A surface built from loops, helices and a short stretch of strand poses a mixed chemical problem. A partner must cover its nonpolar side chains while compensating its polar groups for the water they lose. The site considered here lay on a KTSC domain-containing protein from Faithunavirus, and the partner was a helical minibinder of 91 residues.

Target sequence: MNANLRAYIAHTAKAHGWAVLKTEQDPVDKARGITVVAYTRGDTRIYVSWRGPYDVVTAVWDYCGPTQRFAYGSALTKALAVQQWLVR

Starting binder: SKKEKHVESILEQIKDTIEFYSDNREEVEKNKDKKDFFEMAIKLYNFIKKYGKKGEYKKVLDYLEKALSKTTNEDEKLVLKMLIDQFKELQ

Computed backbone of the complex, before any changes:
Amino acid sequence: MNANLRAYIAHTAKAHGWAVLKTEQDPVDKARGITVVAYTRGDTRIYVSWRGPYDVVTAVWDYCGPTQRFAYGSALTKALAVQQWLVR
Amino acid sequence: SKKEKHVESILEQIKDTIEFYSDNREEVEKNKDKKDFFEMAIKLYNFIKKYGKKGEYKKVLDYLEKALSKTTNEDEKLVLKMLIDQFKELQ
């Protein structure tokens, strides 16, 4: 059941072959209510930063070889970007 | 409830978007696409706050579908499609 935008994006990732990469949460992020989720497929990793308690997208970035890309803009624009990256 | 929390999550995403655009008002007013997106976000926030918090998901869906049929902006379409999917799940 997709209960919020974070769950919706996680479902998309699974449907398109992405695995969740388990990472330790930065203590500073934890204190600020931030959770970082990493999705990996092949050599690509996509990171999404969620701010609690409503799981608002605060950052999206990926690694493609030595290159790092960021999604910019509002929370909705960042959510749109991660969705588009996961489905390609 | 899970459904209420889901609606609050959607509202917080839109609120953050509104705040982002409000903080950059001068740039937004110079760009038609940004201005249109900002105005859409405000309308979505108000409608979802009024009816989505009451659990009137069908009414929200009808509103979103109508908005989708009117827009020609691809980013607006994708946001609206994503929100429609969310409210179909809530139904």
């Amino acid at each position: 059941m997709n209960a919020n935008l974070r769950a919706y994006i996680a479902h998309t990732a699974k449907a398109h072959g992405w695995a969740v990469l388990k990472t330790e949460q930065d203590p500073v992020d934890k204190a600020r209510g931030i959770t970082v989720v990493a999705y990996t497929r092949g050599d690509t990793r996509i990171y999404v930063s969620w701010r609690g308690p409503y799981d608002v997208v605060t950052a999206v970035w990926d690694y493609c070889g030595p290159t790092q890309r960021f999604a910019y803009g509002s929370a909705l624009t960042k959510a749109l970007a991660v969705q588009q990256w996961l489905v390609r | 409830s899970k459904k209420e929390k889901h609606v609050e999550s959607i509202l917080e995403q839109i609120k953050d978007t509104i705040e982002f655009y409000s903080d950059n008002r001068e740039e937004v007013e110079k760009n038609k696409d940004k201005k249109d997106f900002f105005e859409m976000a405000i309308k979505l926030y108000n409608f979802i706050k009024k009816y989505g918090k009451k659990g009137e998901y069908k009414k929200v869906l009808d509103y979103l579908e109508k908005a989708l049929s009117k827009t020609t902006n691809e980013d607006e379409k994708l946001v609206l499609k994503m929100l429609i999917d969310q409210f179909k799940e809530l139904q």

Every structure and binding outcome here was computed, and none was measured. The starting binder, which had no reliable modelled placement on the target, served as the first working design. Each step was made on the working design and compared with it. Substitutions always refer to the binder.

The first step, p.Glu12Leu+p.Tyr21Phe, was predicted to weaken binding. Both substitutions made helix 1 less polar, removing a carboxylate and a hydroxyl. With no dependable pose before or after, contacts could not explain the loss, and the pair was dropped.

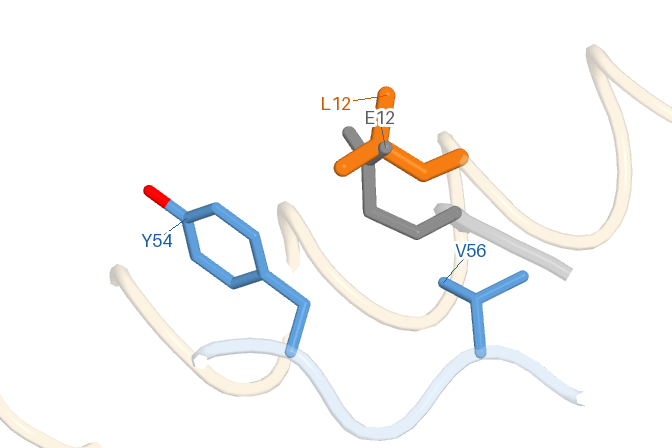
The p.Glu12Leu substitution beside target Tyr54 and Val56, with the old side chain gray, the new one orange and target residues blue. Each close-up shows one of several predicted models, with close polar atoms joined by dashes; some don't hold up in repeat predictions, and the text doesn't count them.

With p.Lys5Tyr+p.Phe37Leu, predicted binding was about the same. Helix 1 gained an aromatic ring and helix 2 lost one, but the binder still found no settled position. Neither substitution was kept.

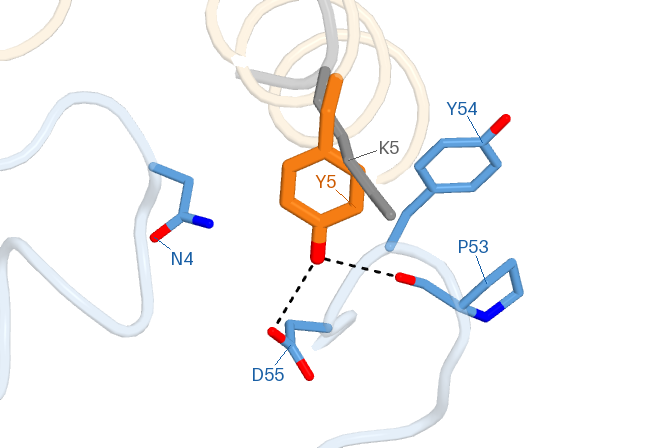
The p.Lys5Tyr substitution with target Asn4, Pro53, Tyr54 and Asp55.

Next, p.Lys2Gln+p.His6Asp was predicted to strengthen binding. A defined pose emerged, with the start of helix 1 against the target's N-terminal loop. Binder Gln2 lay against target Asn2, while binder Asp6 met target Asn2, Ala3 and Asn4, hydrogen bonding to Asn4 and the Ala3 backbone. A short carboxylate is well suited to accepting hydrogen bonds from such a loop, although this step could not divide the credit. The pair entered the working design.

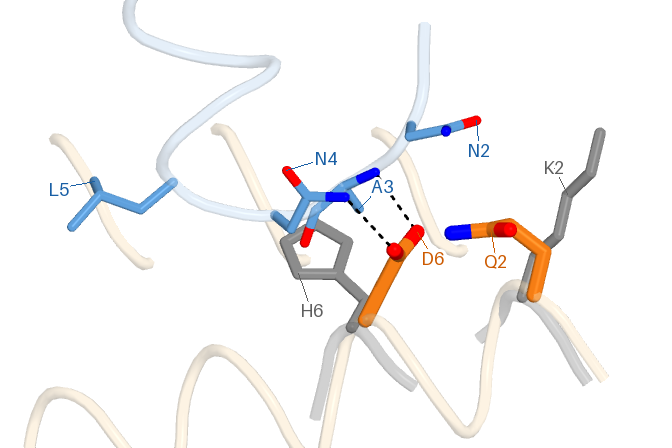
The p.His6Asp and p.Lys2Gln substitutions with target Asn2, Ala3, Asn4 and Leu5.

The combination p.Gln2Tyr+p.Ser9Gln was predicted to weaken binding greatly, and the pose dissolved. Binder Gln2 had touched target Asn2, and binder Ser9 had rested on target Tyr54 and hydrogen bonded to its backbone. Both replacements were larger, and either might have pushed helix 1 out of place. They were discarded.

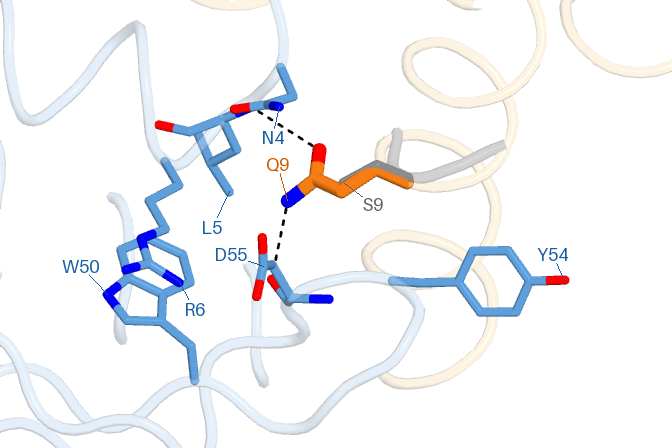
The p.Ser9Gln substitution with target Asn4, Leu5, Arg6, Trp50, Tyr54 and Asp55.

In helix 4, p.Gln86Phe was predicted to weaken binding. The glutamine had contacted target Tyr8, whereas the phenylalanine also reached target Ala3, Asn4 and Leu5. Broader contact thus brought no benefit, perhaps because a rigid ring fitted this corner poorly. Glutamine stayed.

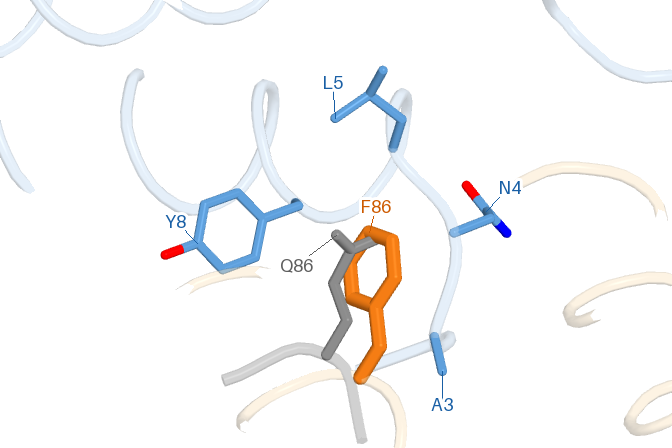
The p.Gln86Phe substitution with target Ala3, Asn4, Leu5 and Tyr8.

For p.Glu12Ala, the prediction was much stronger binding. Both the old and new helix 1 residues lay against target Tyr54, so no new contact explained the gain. Alanine favors helices, and trimming the glutamate may also have spared the interface a bulky, charged group that was costly to strip of water. Ala12 joined the working design.

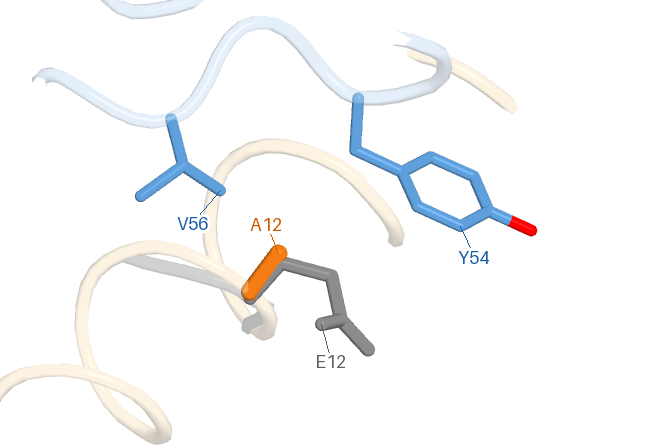
The p.Glu12Ala substitution with target Tyr54 and Val56.

Predicted binding weakened sharply with p.Phe37Ser+p.Met82His. Binder Phe37 in helix 2 had covered target Leu76, and binder Met82 in helix 4 had covered target Tyr8 and Leu80. With more polar residues in both places, no reliable pose remained. Loss of hydrophobic packing was a plausible cause, though the two effects were not separable. The pair was rejected.

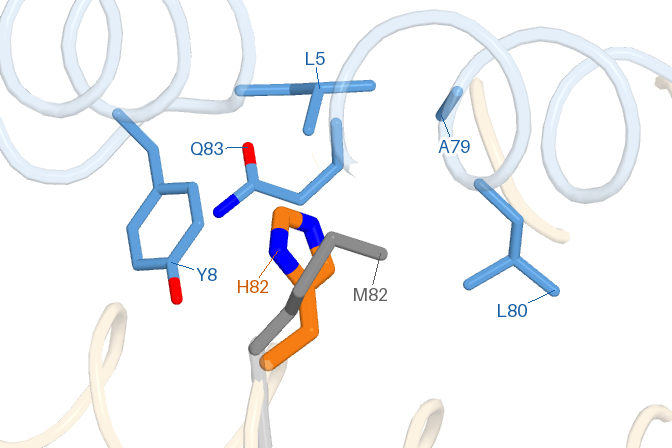
The p.Met82His substitution, laid onto the earlier design's pose, with target Leu5, Tyr8, Ala79, Leu80 and Gln83.

The step p.Ala12Met+p.Phe20Leu was predicted to weaken binding severely, leaving the binder without a defined placement. In helix 1, Ala12 had sat against target Tyr54, and Phe20 against target Gly73 and Ser74. Renewed bulk at position 12 or loss of the ring at position 20 could have been responsible. Neither was retained.

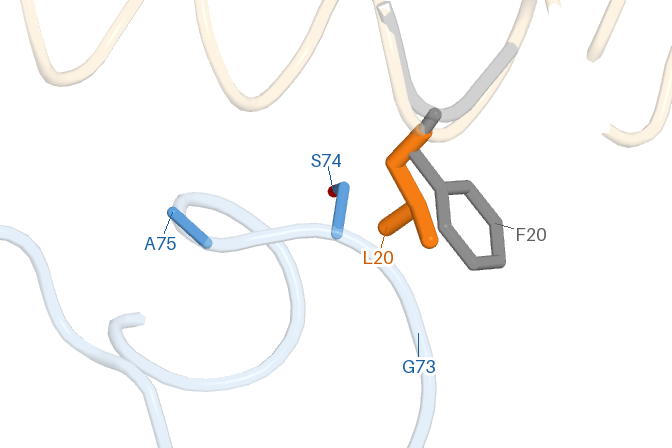
The p.Phe20Leu substitution, laid onto the earlier design's pose, with target Gly73, Ser74 and Ala75.

On its own, p.Gln2Thr was predicted to weaken binding. The glutamine had packed against target Asn2, which the threonine only grazed. The shorter, branched side chain apparently lacked the reach needed from the tip of helix 1, and Gln2 remained.

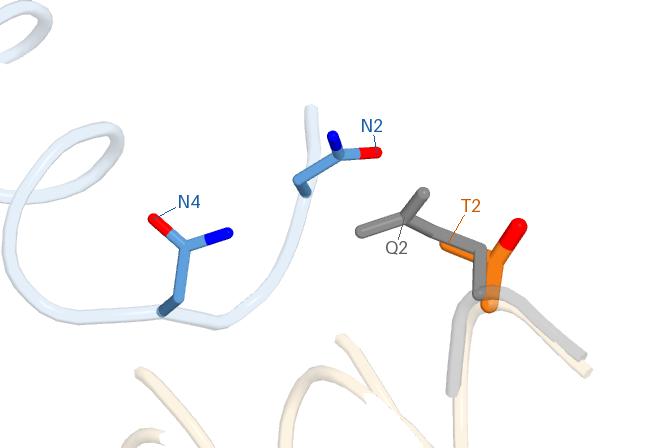
The p.Gln2Thr substitution with target Asn2 and Asn4.

Restoring the starting residue with p.Asp6His was predicted to weaken binding greatly. The pose disappeared, along with the aspartate's hydrogen bonds to target Asn4 and the Ala3 backbone. This reversal isolated binder Asp6 as an important residue, presumably because a larger, mostly neutral imidazole could not reproduce its grip on the loop. The aspartate was kept.

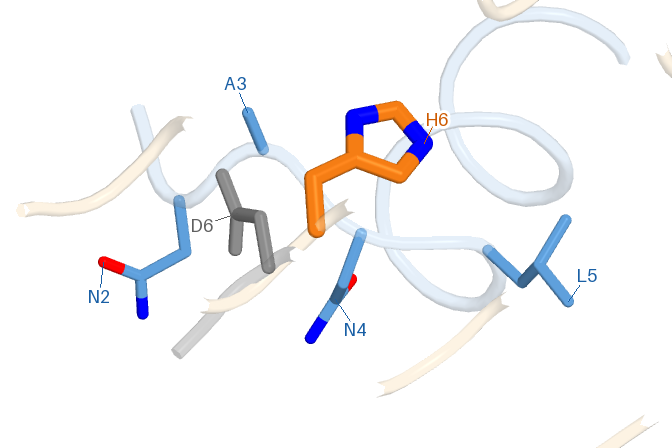
The p.Asp6His substitution with target Asn2, Ala3, Asn4 and Leu5.

The charge reversal p.Glu65Lys left predicted binding essentially unchanged. Neither side chain at this helix 3 position made persistent contact with the target, consistent with the lack of effect. It was not adopted.

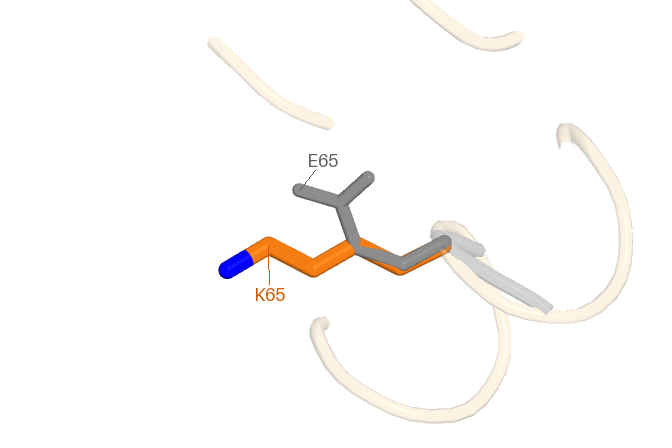
The p.Glu65Lys substitution, with no target residue close enough to be drawn.

Back in helix 4, p.Gln86Ile was predicted to strengthen binding. In the working design, the glutamine now touched target Ala3 and hydrogen bonded to its backbone. Isoleucine gave up that bond but packed against target Ala3, Asn4 and Tyr8, while binder Leu78 lost contact with target Gln84. A compact hydrocarbon surface seemed to be worth more here than the amide, and Ile86 was carried forward.

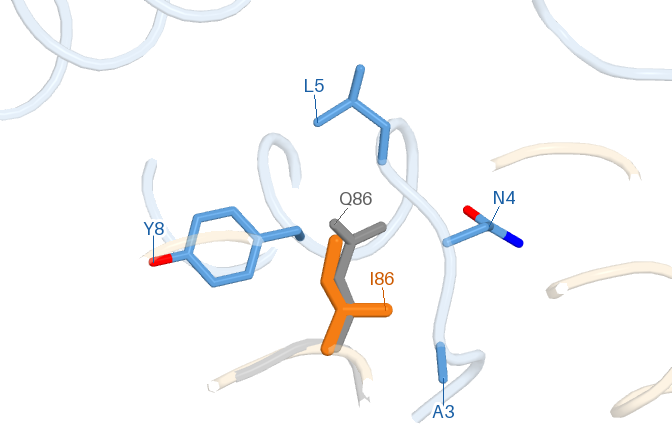
The p.Gln86Ile substitution with target Ala3, Asn4, Leu5 and Tyr8.

No appreciable change in binding was predicted for p.Glu8Lys. In helix 1, lysine leaned on target Tyr54 as glutamate had, although binder Ala12 lost its contact with that tyrosine. The packing probably depended on the methylene groups common to both side chains and little on their charge. Glutamate stayed.

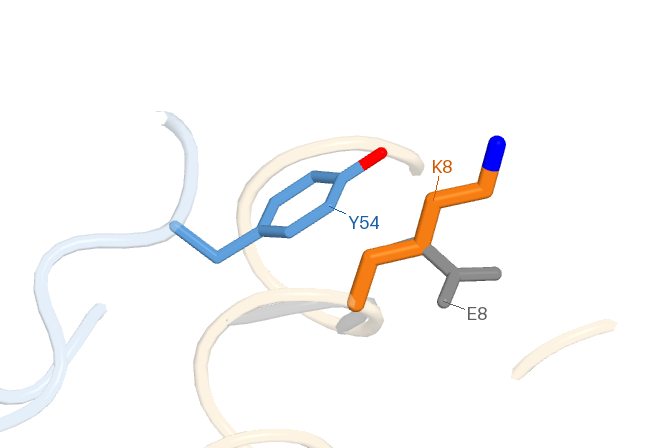
The p.Glu8Lys substitution with target Tyr54.

With p.Asp85Glu, predicted binding held about level. The longer acid in helix 4 still packed against target Tyr8 but lost the aspartate's hydrogen bond to it. That bond therefore appeared to contribute little, and the working design was unaltered.

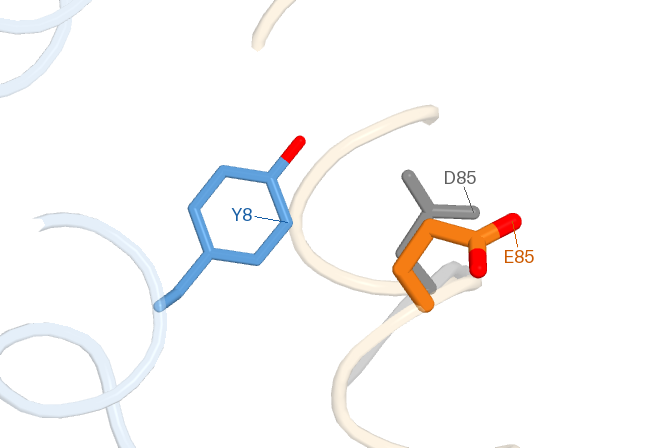
The p.Asp85Glu substitution with target Tyr8.

The substitution p.Ile86Phe was predicted to weaken binding greatly. Phenylalanine kept the isoleucine's contacts with target Ala3, Asn4 and Tyr8 and added Leu5. Having now fared worse than both glutamine and isoleucine, the ring appeared too large or wrongly shaped for this spot, though the contacts alone did not show why. Ile86 was retained.

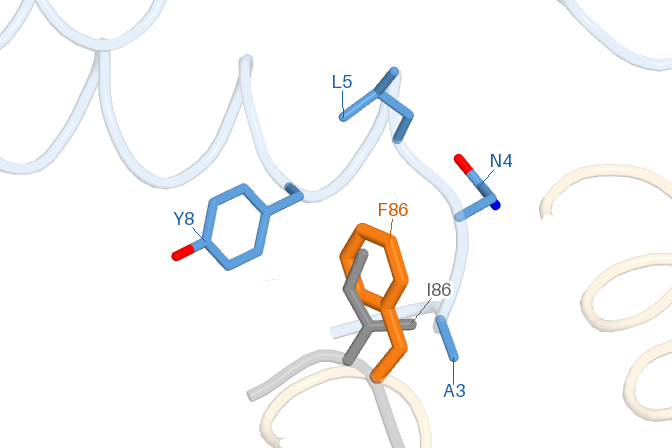
The p.Ile86Phe substitution with target Ala3, Asn4, Leu5 and Tyr8.

Shortening a helix 1 amide with p.Gln13Asn was predicted to strengthen binding. Asparagine preserved the packing against target Leu5 and Val56 and the hydrogen bonds to the backbone of target Asp55 and Val57, and it added contact with target Ala75. Elsewhere, binder Ile86 reached target Leu5, while binder Ala12 parted from target Tyr54. Making the same bonds with one less methylene may have allowed a snugger fit at a lower cost in flexibility. Asn13 entered the working design.

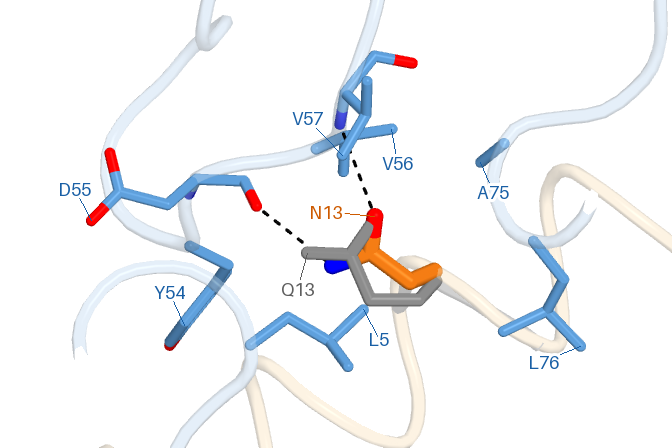
The p.Gln13Asn substitution with target Leu5, Tyr54, Asp55, Val56, Val57, Ala75 and Leu76.

Much weaker binding was predicted for p.Ile10Pro+p.Ile14Tyr. Binder Ile10 had brushed target Ala3 and Asn4, where proline made no lasting contact. Binder Tyr14 packed on target Leu76, which Ile14 had only skimmed. Binder Ser9, Ala12 and Phe37 gained contacts with target Asn4, Tyr54 and Leu80, respectively. However, binder Gln2 left target Asn2, and binder Asp6 lost its packing on target Asn4 and its bond to the Ala3 backbone. Proline may have distorted helix 1 and loosened that anchor, though the tyrosine could also have contributed. Both were dropped.

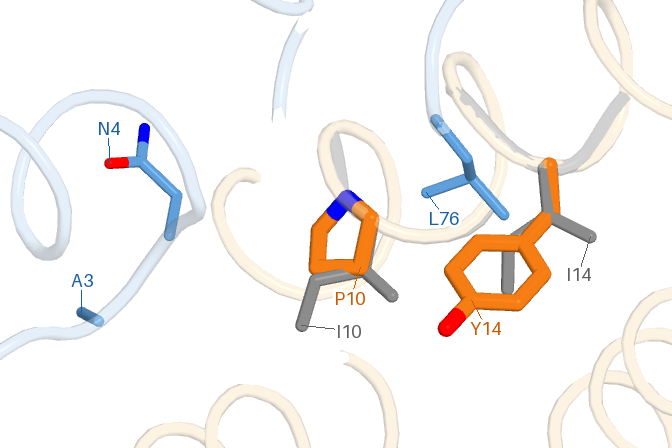
The p.Ile10Pro and p.Ile14Tyr substitutions with target Ala3, Asn4 and Leu76.

Taken alone, p.Phe20Leu left predicted binding about where it was. Leucine kept the contacts with target Gly73 and Ser74 but did not reach Tyr72. Binder Tyr21 lost touch with target Ser74, while binder Thr17 gained a hydrogen bond to it and binder Ile14 settled on target Leu76. This tolerance pointed to Met12 as the likelier cause of the earlier paired loss, although the working design had since changed. Phe20 stayed.

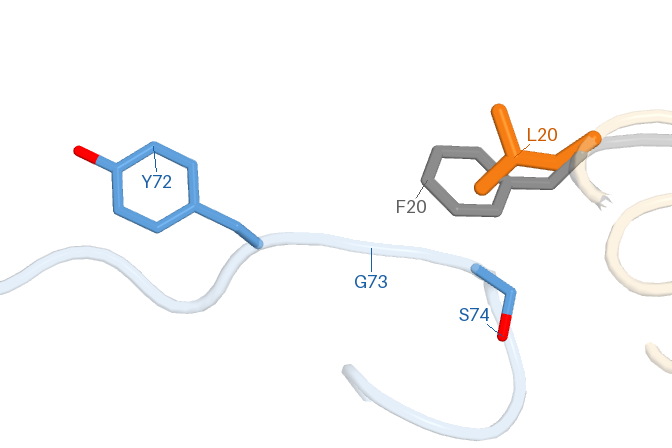
The p.Phe20Leu substitution with target Tyr72, Gly73 and Ser74.

For p.Phe20Ser+p.Ile86Pro, the prediction was little change in binding. Binder Ser20 retained only target Ser74 among its former neighbors, binder Pro86 retained only target Ala3, and binder Asp85 lost its hydrogen bond to target Tyr8. New contacts of binder Ile10, Phe37 and Leu78 with target Asn4, Leu80 and Gln83, respectively, may have compensated. The pair was not adopted.

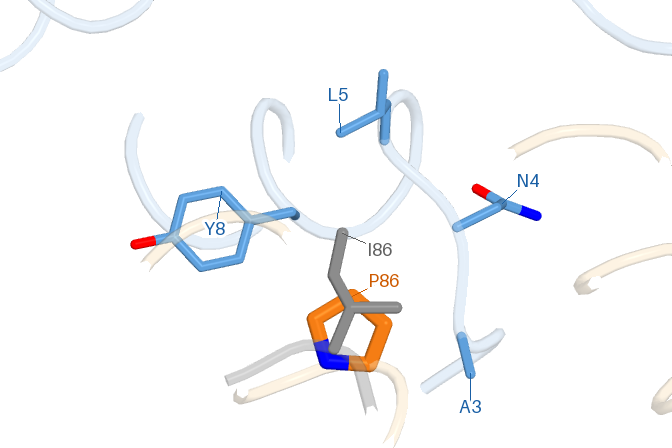
The p.Ile86Pro substitution with target Ala3, Asn4, Leu5 and Tyr8.

The best design overall was therefore p.Lys2Gln+p.His6Asp+p.Glu12Ala+p.Gln13Asn+p.Gln86Ile. It had a confidently modelled interface and was predicted to bind much more strongly than the starting binder.

Final binder: SQKEKDVESILANIKDTIEFYSDNREEVEKNKDKKDFFEMAIKLYNFIKKYGKKGEYKKVLDYLEKALSKTTNEDEKLVLKMLIDIFKELQ

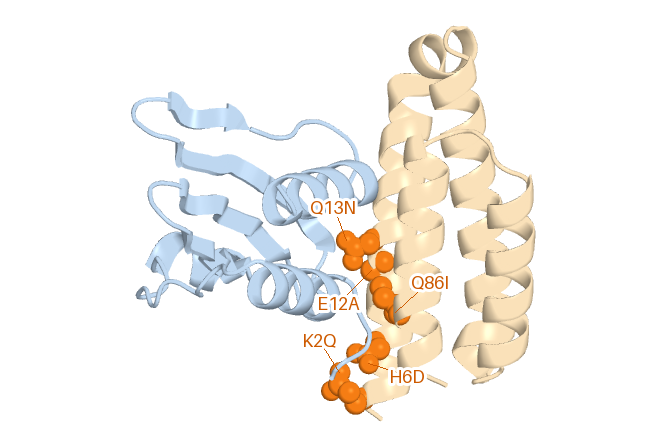
The whole final complex, with the target pale blue, the binder pale orange and the side chains that differ from the start as orange spheres.

Taken together, the predictions favored a helix 1 that met the target's backbone with short polar side chains. Binder Asp6 held the target's N-terminal loop, with Gln2 supplying the reach to target Asn2, and binder Asn13 bonded to the backbone of target Asp55 and Val57. Binder Ser9, Asp16 and Thr17 added bonds to the backbone of target Tyr54, Ala75 and Leu76, respectively, though none was varied alone. Small, uncharged alanine was favored at binder position 12.

Nonpolar packing completed the modelled interface. Binder Phe37 covered target Leu76, binder Leu78 and Val79 met target Leu80, and binder Met82 and Ile86 lay against target Leu5 and Tyr8. At position 86, a compact aliphatic side chain did best. Binder positions 8, 20, 65 and 85 tolerated the alternatives tried.

The predictions argued against phenylalanine at binder position 86, histidine at 6 and threonine at 2. Less certainly, because the evidence came from paired substitutions, they disfavored bulk at 9 and 12, proline at 10 combined with tyrosine at 14, and polar residues at 37 and 82. On this surface, the favored side chains were those of fitting length and shape, and adding contacts was not enough.